# Substitutions in a minibinder against UPF0122 protein Clos_1462

The target is UPF0122 protein Clos_1462 from Eubacteriales.

Target sequence: MLQKTIEISVLYDYYNQLLTEKQSDIIDLYYNQDLSLGEIAEEFNISRQAVYDMLKRTEKLLYQYEEKLGFIELLKTKNQKISRILDRVIELENKLNLDSHEELQQKISEIKGELDHFLNT

Starting binder sequence: GPLTPEERDNAPSPKLYAYIDAYARFKETGAPLEELYDELRRIDAMEVDQPGDPALKRQQFARQLVVQLGPLYQAQVEAERAAQ

Predicted complex (target, then binder):
């Protein structure tokens, strides 16, 4: 499923240091590099069932790390707050355009740029 | 809370387990960020290591906890308190 693939890829990006090398490699090959269970099984000289079992176990572990640590949820909350602030700044900018306040328009444009930068870093 | 037995069996080193536990205590107790930093340094000084190159990954994770995750959590708690 595309949603699950995106979720696991993001969890992997933040939590791969908490996985064994084999777990990390199998998740990366399957979810990021799109190898099939059979291709991974051949790479590691193990059965397809063993690959599947390790994938499922590792997926569960990645979700459990997010439950304990909450990296992704905290970053999501921060981005939502910044996005709401940006919406309010855009609203103010639109109101000032009705009143030719060039200096204030420039200052608001600078704040908008800083918020966009935070959302993209 | 503490890691489950399955989580401990699958983690690459005891120091990473200890970091996760230290961060959980930091969140639960509301301790200052300096206490988290000190606890992670204490854990890093422990003599128990495994061979390989986990030190770089471990140090990157500890940095994320102190520089990024801890401050974001504290800011969220402060914002929720201020909204009351």
């Amino acid at each position: 499923m595309l949603q699950k693939t995106i979720e696991i890829s993001v969890l992997y990006d933040y939590y791969n240091q908490l996985l064994t090398e084999k777990q990390s490699d199998i998740i990366d090959l399957y979810y990021n590099q799109d190898l099939s269970l059979g291709e991974i099984a051949e790479e590691f000289n193990i059965s397809r069932q063993a690959v599947y079992d390790m994938l499922k176990r590792t997926e569960k572990l990645l979700y459990q790390y997010e439950e304990k640590l909450g990296f992704i949820e905290l970053l999501k909350t921060k981005n939502q707050k910044i996005s709401r602030i940006l919406d309010r700044v855009i609203e103010l900018e639109n109101k000032l355009n009705l009143d030719s306040h060039e200096e204030l328009q420039q200052k608001i444009s600078e704040i908008k740029g800083e918020l966009d930068h935070f959302l993209n870093t | 809370g503490p890691l489950t037995p399955e989580e401990r069996d699958n983690a690459p080193s005891p120091k990473l387990y200890a970091y996760i536990d230290a961060y959980a205590r930091f969140k639960e107790t509301g301790a200052p960020l300096e206490e988290l930093y000190d606890e992670l340094r204490r854990i890093d000084a422990m003599e128990v290591d495994q061979p390989g190159d986990p030190a770089l990954k471990r140090q990157q994770f500890a940095r994320q906890l102190v520089v990024q995750l801890g401050p974001l959590y504290q800011a969220q708690v402060e914002a929720e308190r201020a909204a009351q």

All structures and binding effects described here are computed rather than measured, and may be mistaken.

1. The first variant carries Y23R in helix 2 of the binder, where the tyrosine rests against target L69. The modelled interaction is far weaker than that of the starting design, which remains the parent. The variant cannot be placed reliably on the target, so its contacts are unknown. A charged arginine is probably a poor replacement for an aromatic ring beside a leucine.

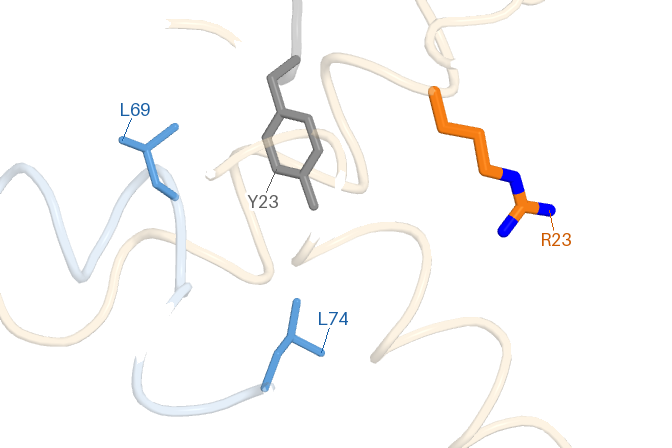
Y23R overlaid on the parent pose near target L69 and L74, with the old side chain gray, the new one orange and target residues blue. In every panel, a dashed line is a polar contact in that particular model; a bond that most other predictions lack is treated as absent in the text.

2. I20N and K27G are made together in helix 2. Binder I20 contacts target L18, Y65 and L69, while binder K27 hydrogen-bonds to the backbone of target K68. The pair is predicted to destabilize the complex severely and is dropped. No dependable binding mode emerges. Lost hydrophobic packing, the missing hydrogen bond and glycine's tendency to loosen helices could all contribute.

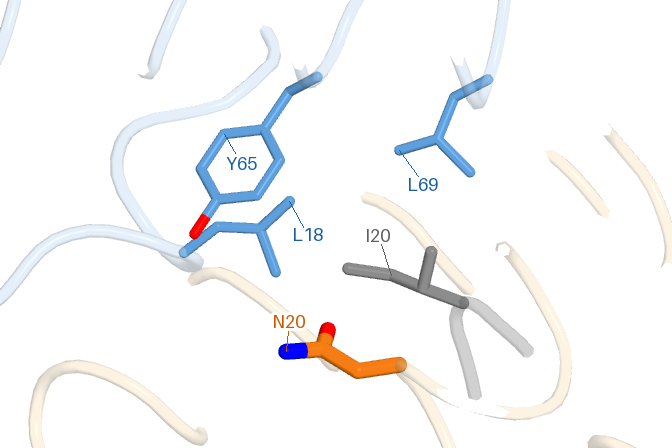
I20N overlaid on the parent pose, with target L18, Y65 and L69.

3. L3W alters a loop residue near the binder's N-terminus that only grazes target K68. The modelled interaction gets stronger, and this variant becomes the parent. The tryptophan lies against target Q64, Y65 and K68, although binder Q64 loses its packing with target F71. The larger ring plausibly helps here by covering a stretch of target helix that leucine hardly reaches.

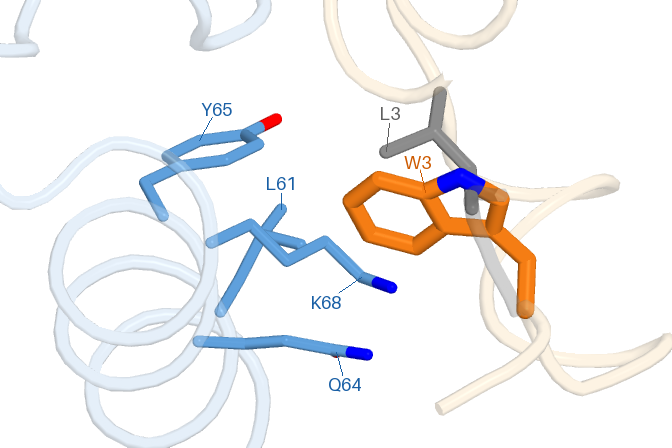
L3W beside target L61, Q64, Y65 and K68.

4. The next variant combines E7N in helix 1 with K57Y in helix 4. Binder E7 packs against and hydrogen-bonds to target Q64, and binder K57 makes marginal contact with target Q17. Predicted stability is essentially unchanged, so neither is kept. N7 has no persistent partner, Y57 hydrogen-bonds to target Q17, and binder G1 loses its backbone hydrogen bond to target K68. The gain may offset the losses.

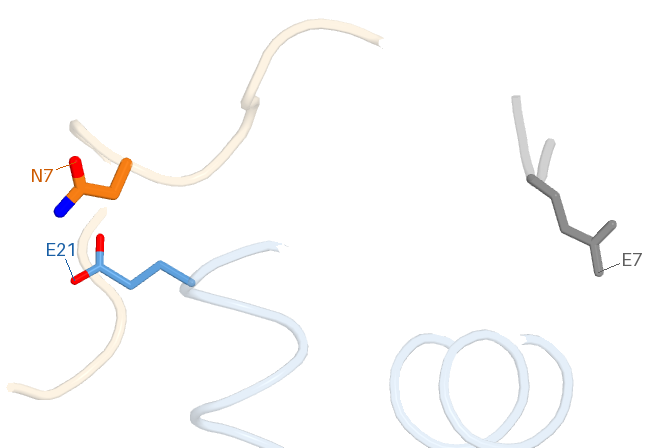
E7N near target E21, with the parent overlaid on the variant's pose.

5. I20Y and F61I change two hydrophobic residues. In the parent, I20 sits against target Y65, K68 and L69, and F61 in helix 4 meets target Q17, L18 and L69. The modelled interaction weakens, and the parent stands. The binder shifts, bringing Y20 onto target L18, L69 and F71, while I61 only brushes target Q17. Binder P2, W3 and E7 gain contacts, but G1 and L69 lose some. The bulkier tyrosine may force this rearrangement, though its effect cannot be separated from that of F61I.

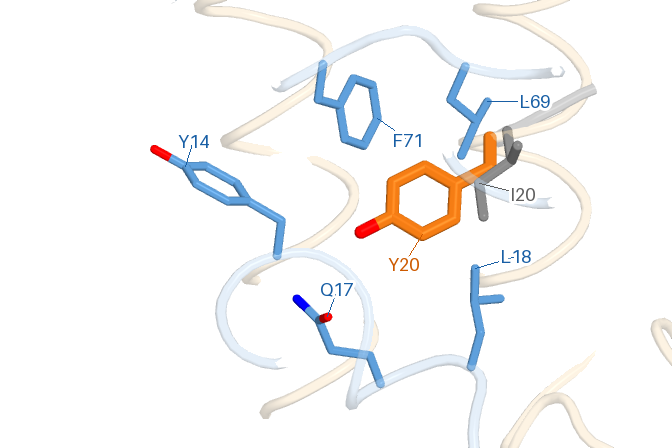
I20Y with target Y14, Q17, L18, L69 and F71, the parent overlaid on the variant's pose.

6. G30L replaces a binder loop glycine that has no lasting target contact, and Q64E changes a helix 4 glutamine that hydrogen-bonds to target Q17. A large destabilization is predicted, and both are discarded. The binder's position becomes uncertain. Glutamate adds charge and cannot donate a hydrogen bond as glutamine can, while leucine might strain a loop suited to glycine.

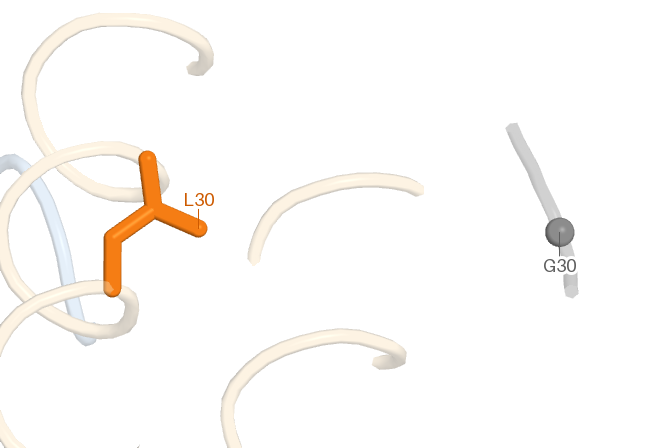
G30L overlaid on the parent pose, with no target residue near enough to draw.

7. This variant carries L16R, I20Q and Q68A. In helix 2, L16 contacts target L18 and I20 contacts target Y65, K68 and L69; in helix 4, Q68 skims target F71. The modelled interaction becomes much weaker, leaving the parent in place. There is no reliable structure to inspect, but placing two polar side chains on the hydrophobic face of helix 2 is a likely cause.

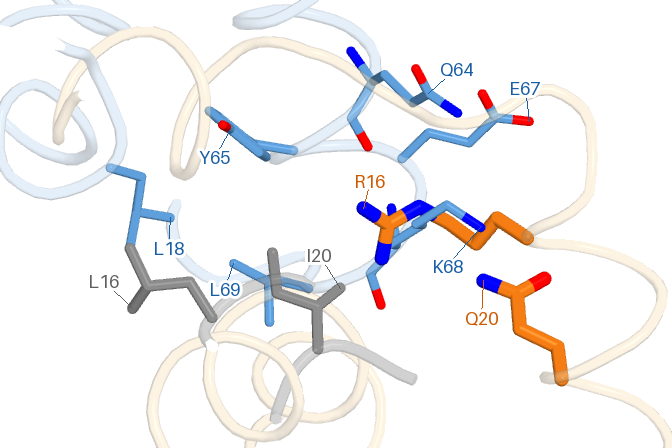
L16R and I20Q overlaid on the parent pose, near target L18, Y65, K68 and L69.

8. Q64L, L65V and Q68L all fall in binder helix 4. Q64 hydrogen-bonds to target Q17, while L65 and Q68 lightly touch target L69 and F71, respectively. Together they are predicted to destabilize the complex greatly, and none is retained. The variant has no well-defined placement. Leucine cannot reproduce the glutamine's hydrogen bond, and valine favors helices less than leucine does, so either change may matter.

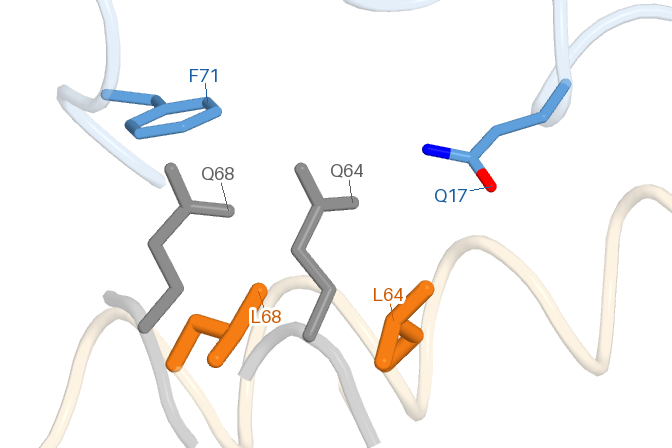
Q64L and Q68L overlaid on the parent pose, with target Q17 and F71.

9. L69Q replaces a helix 4 leucine that lies against target L69 and F71. The modelled interaction holds about level, and the parent is kept. The glutamine still meets target F71; elsewhere, binder A24 gains contact with target K68 and binder L72 loses its packing with target L74. Glutamine's methylene groups may supply enough packing at this position.

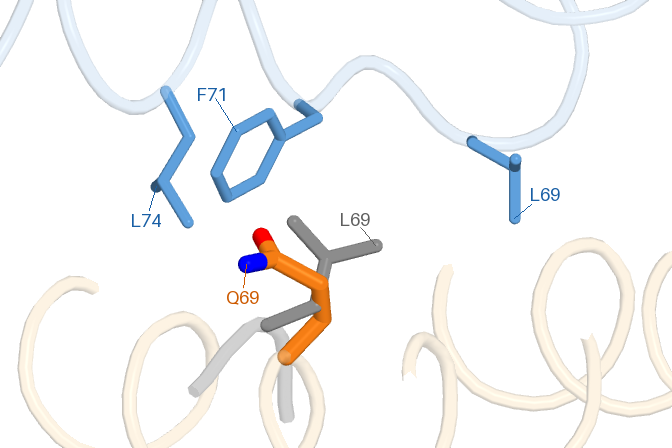
L69Q beside target L69, F71 and L74.

10. One helical turn further along, L72M changes a residue that contacts target L74. No appreciable change in stability is predicted, and the substitution is not adopted. Methionine reaches both target L74 and L75, while binder L69 loses its packing with target L69. Exchanging one hydrophobic side chain for another seems merely to redistribute contact.

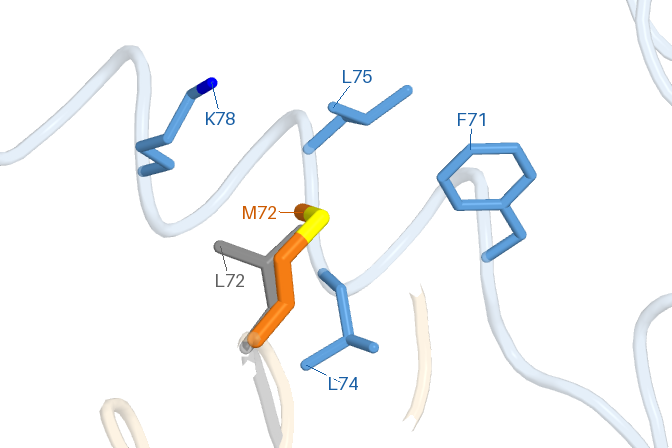
L72M with target F71, L74, L75 and K78.

11. E6D, I20K and A79T are introduced together. Binder E6 in helix 1 and A79 in helix 4 make only glancing contact with target R57 and K81, respectively, whereas I20 packs against target Y65, K68 and L69. The modelled interaction is far weaker, and the variant is set aside. No trustworthy pose is obtained. I20K is the main suspect, since it would put a positive charge on a largely hydrophobic patch beside a target lysine.

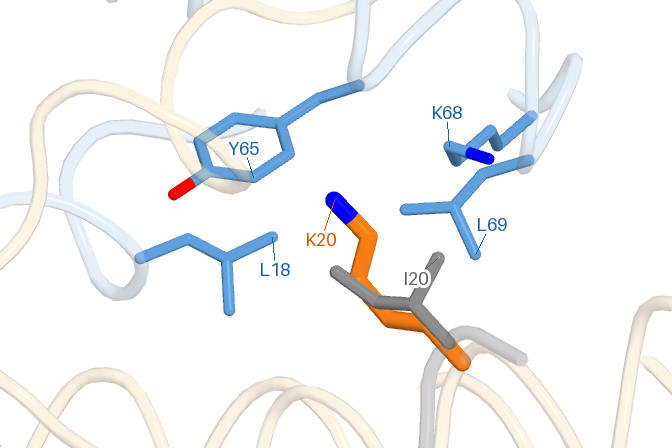
I20K overlaid on the parent pose, with target L18, Y65, K68 and L69.

12. E6D is now made alone, shortening the glutamate that just reaches target R57. Its predicted effect is neutral, and the parent is unchanged. Aspartate keeps the same faint contact, although binder F61 no longer packs against target Q17. This suggests that the loss in variant 11 involves I20K, A79T or both.

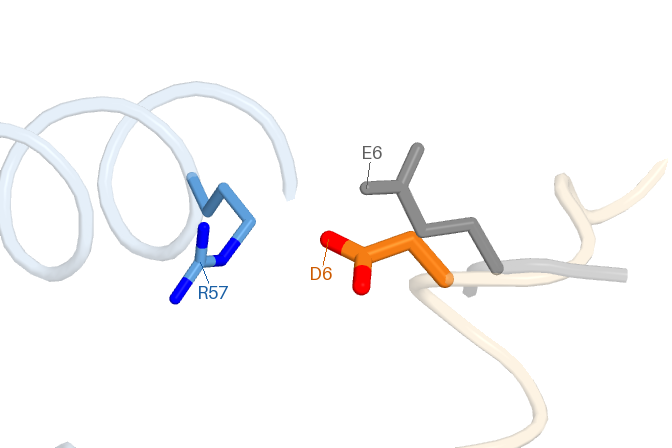
E6D beside target R57.

13. E6W, I20Y and Q68V span three binder helices. E6 and Q68 are at the fringes of target R57 and F71, respectively, and I20 rests on target Y65, K68 and L69. The combination is predicted to be strongly destabilizing and is not carried forward. Its contacts cannot be assigned with confidence. As in variant 5, tyrosine may be too large for position 20, but again it is not tested alone.

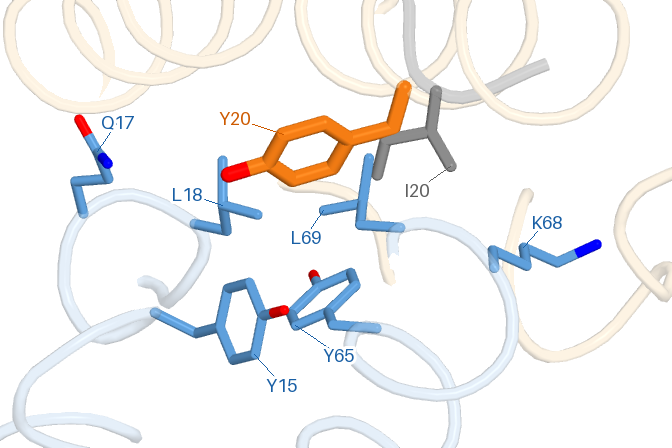
I20Y overlaid on the parent pose, with target Y15, Q17, L18, Y65, K68 and L69.

14. E6K is combined with Y17A and L69P. Binder E6 grazes target R57, Y17 in helix 2 lies against target Y65, and binder L69 contacts target L69 and F71. The modelled interaction weakens sharply, so the parent stays. No clear binding mode remains. Proline probably disrupts helix 4 at a site that tolerates glutamine, while the missing aromatic ring and a lysine near target R57 may add to the cost.

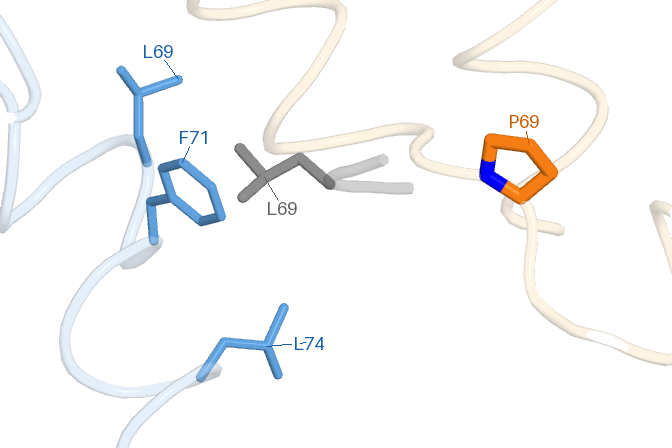
L69P overlaid on the parent pose, with target L69, F71 and L74.

15. Y23F and F61W each exchange one aromatic residue for another. Binder Y23 contacts target L69, and F61 contacts target Q17, L18 and L69. The pair is predicted to stabilize the complex, and the variant becomes the parent. F23 still meets target L69, so that contact does not need the hydroxyl. W61 packs only against target Q17 but also hydrogen-bonds to it. The benefit could come from this bond or from a less polar ring at position 23.

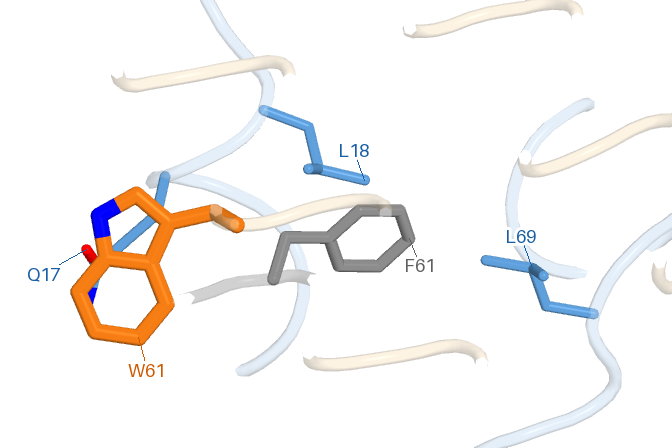
F61W with target Q17, L18 and L69.

16. W3Q replaces the loop tryptophan, which in this parent spreads across target L61, Q64, Y65 and K68. The modelled interaction is about as strong as before, and W3 is retained. The glutamine makes no sustained target contact, so the contacts do not explain the result. The packing proposed for variant 3 is apparently dispensable in this background.

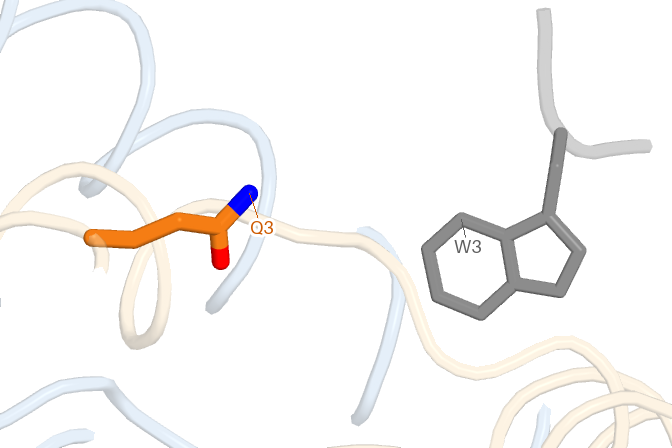
W3Q with the parent overlaid on the variant's pose and no target residue near enough to draw.

17. K27R and L72E are made along with W61F, which restores the starting residue. Binder K27 hydrogen-bonds to the backbone of target K68, W61 packs against and hydrogen-bonds to target Q17, and L72 lightly touches target L74 and K78. The modelled interaction strengthens, and all three pass into the parent. R27 hydrogen-bonds to the backbone of target E67 and K68 and lies against target L69. F61 contacts target Q17 and L18, while E72 packs against target L74 and forms a salt bridge with target K78. Binder G1 and P2 gain backbone hydrogen bonds to target Q64. Arginine's extra donors and the new charge pair are plausible causes, though neither is isolated.

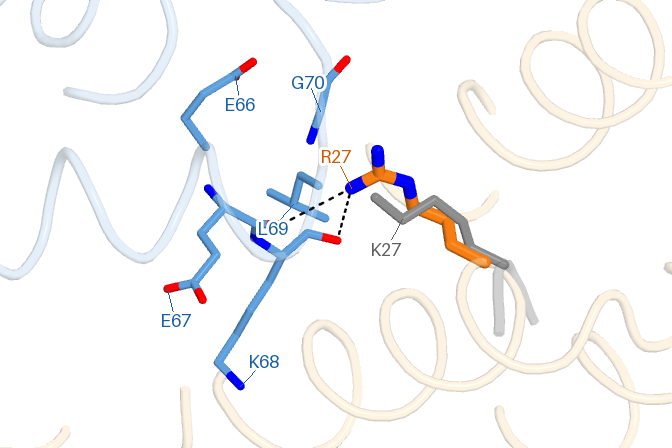
K27R with target E66, E67, K68, L69 and G70.

18. F61Q puts an amide in place of the ring that contacts target Q17 and L18. Predicted stability hardly moves, and the parent keeps F61. Glutamine packs against target Q17 alone, and binder G1 and P2 lose their hydrogen bonds to target Q64. An aromatic residue therefore appears unnecessary here, perhaps because glutamine still reaches target Q17.

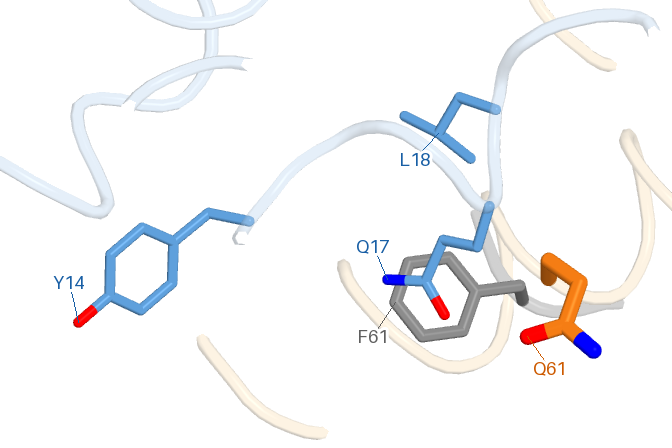
F61Q with target Y14, Q17 and L18.

The best design overall is variant 17, which differs from the start by L3W, Y23F, K27R and L72E. Its modelled interaction is far stronger than that of the starting design, and its interface is predicted with confidence.

Final binder sequence: GPWTPEERDNAPSPKLYAYIDAFARFRETGAPLEELYDELRRIDAMEVDQPGDPALKRQQFARQLVVQLGPEYQAQVEAERAAQ

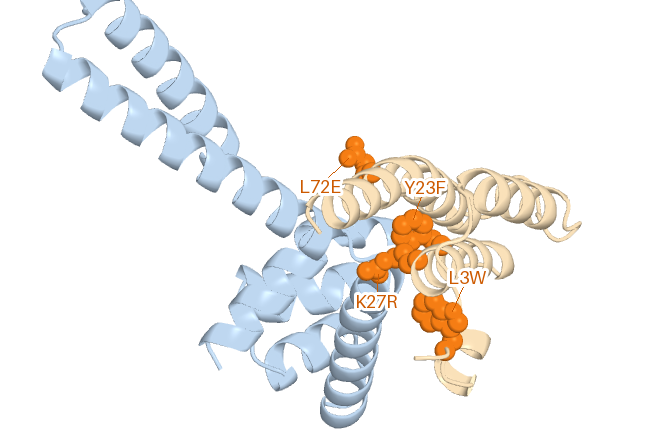
The final complex, with the target pale blue, the binder pale orange and side chains that differ from the start as orange spheres.

The predictions favor a binder that covers target L18, Y65, L69 and F71 with hydrophobic side chains, supplied here by L16, Y17, I20 and F23 on helix 2 and F61, L65 and L69 on helix 4. Isoleucine is the safest choice at binder position 20, since every variant that replaces it has a weaker modelled interaction, although each also carries other substitutions. Position 23 suits an uncharged aromatic ring. Glutamine is worth keeping at binder position 64, on the less direct evidence of two combined variants.

Around this core, the predictions favor arginine at binder position 27, facing the backbone of target E67 and K68, together with glutamate at 72, facing target K78. Tryptophan is preferred to leucine at binder position 3, though glutamine matches tryptophan in a later parent. Binder positions 61 and 69 also accept glutamine, and position 6 accepts either acidic residue. The clearest substitution to avoid is arginine at position 23. The predictions also disfavor combinations that put polar, charged or bulky residues at position 20, or proline or glycine within the contacting helices.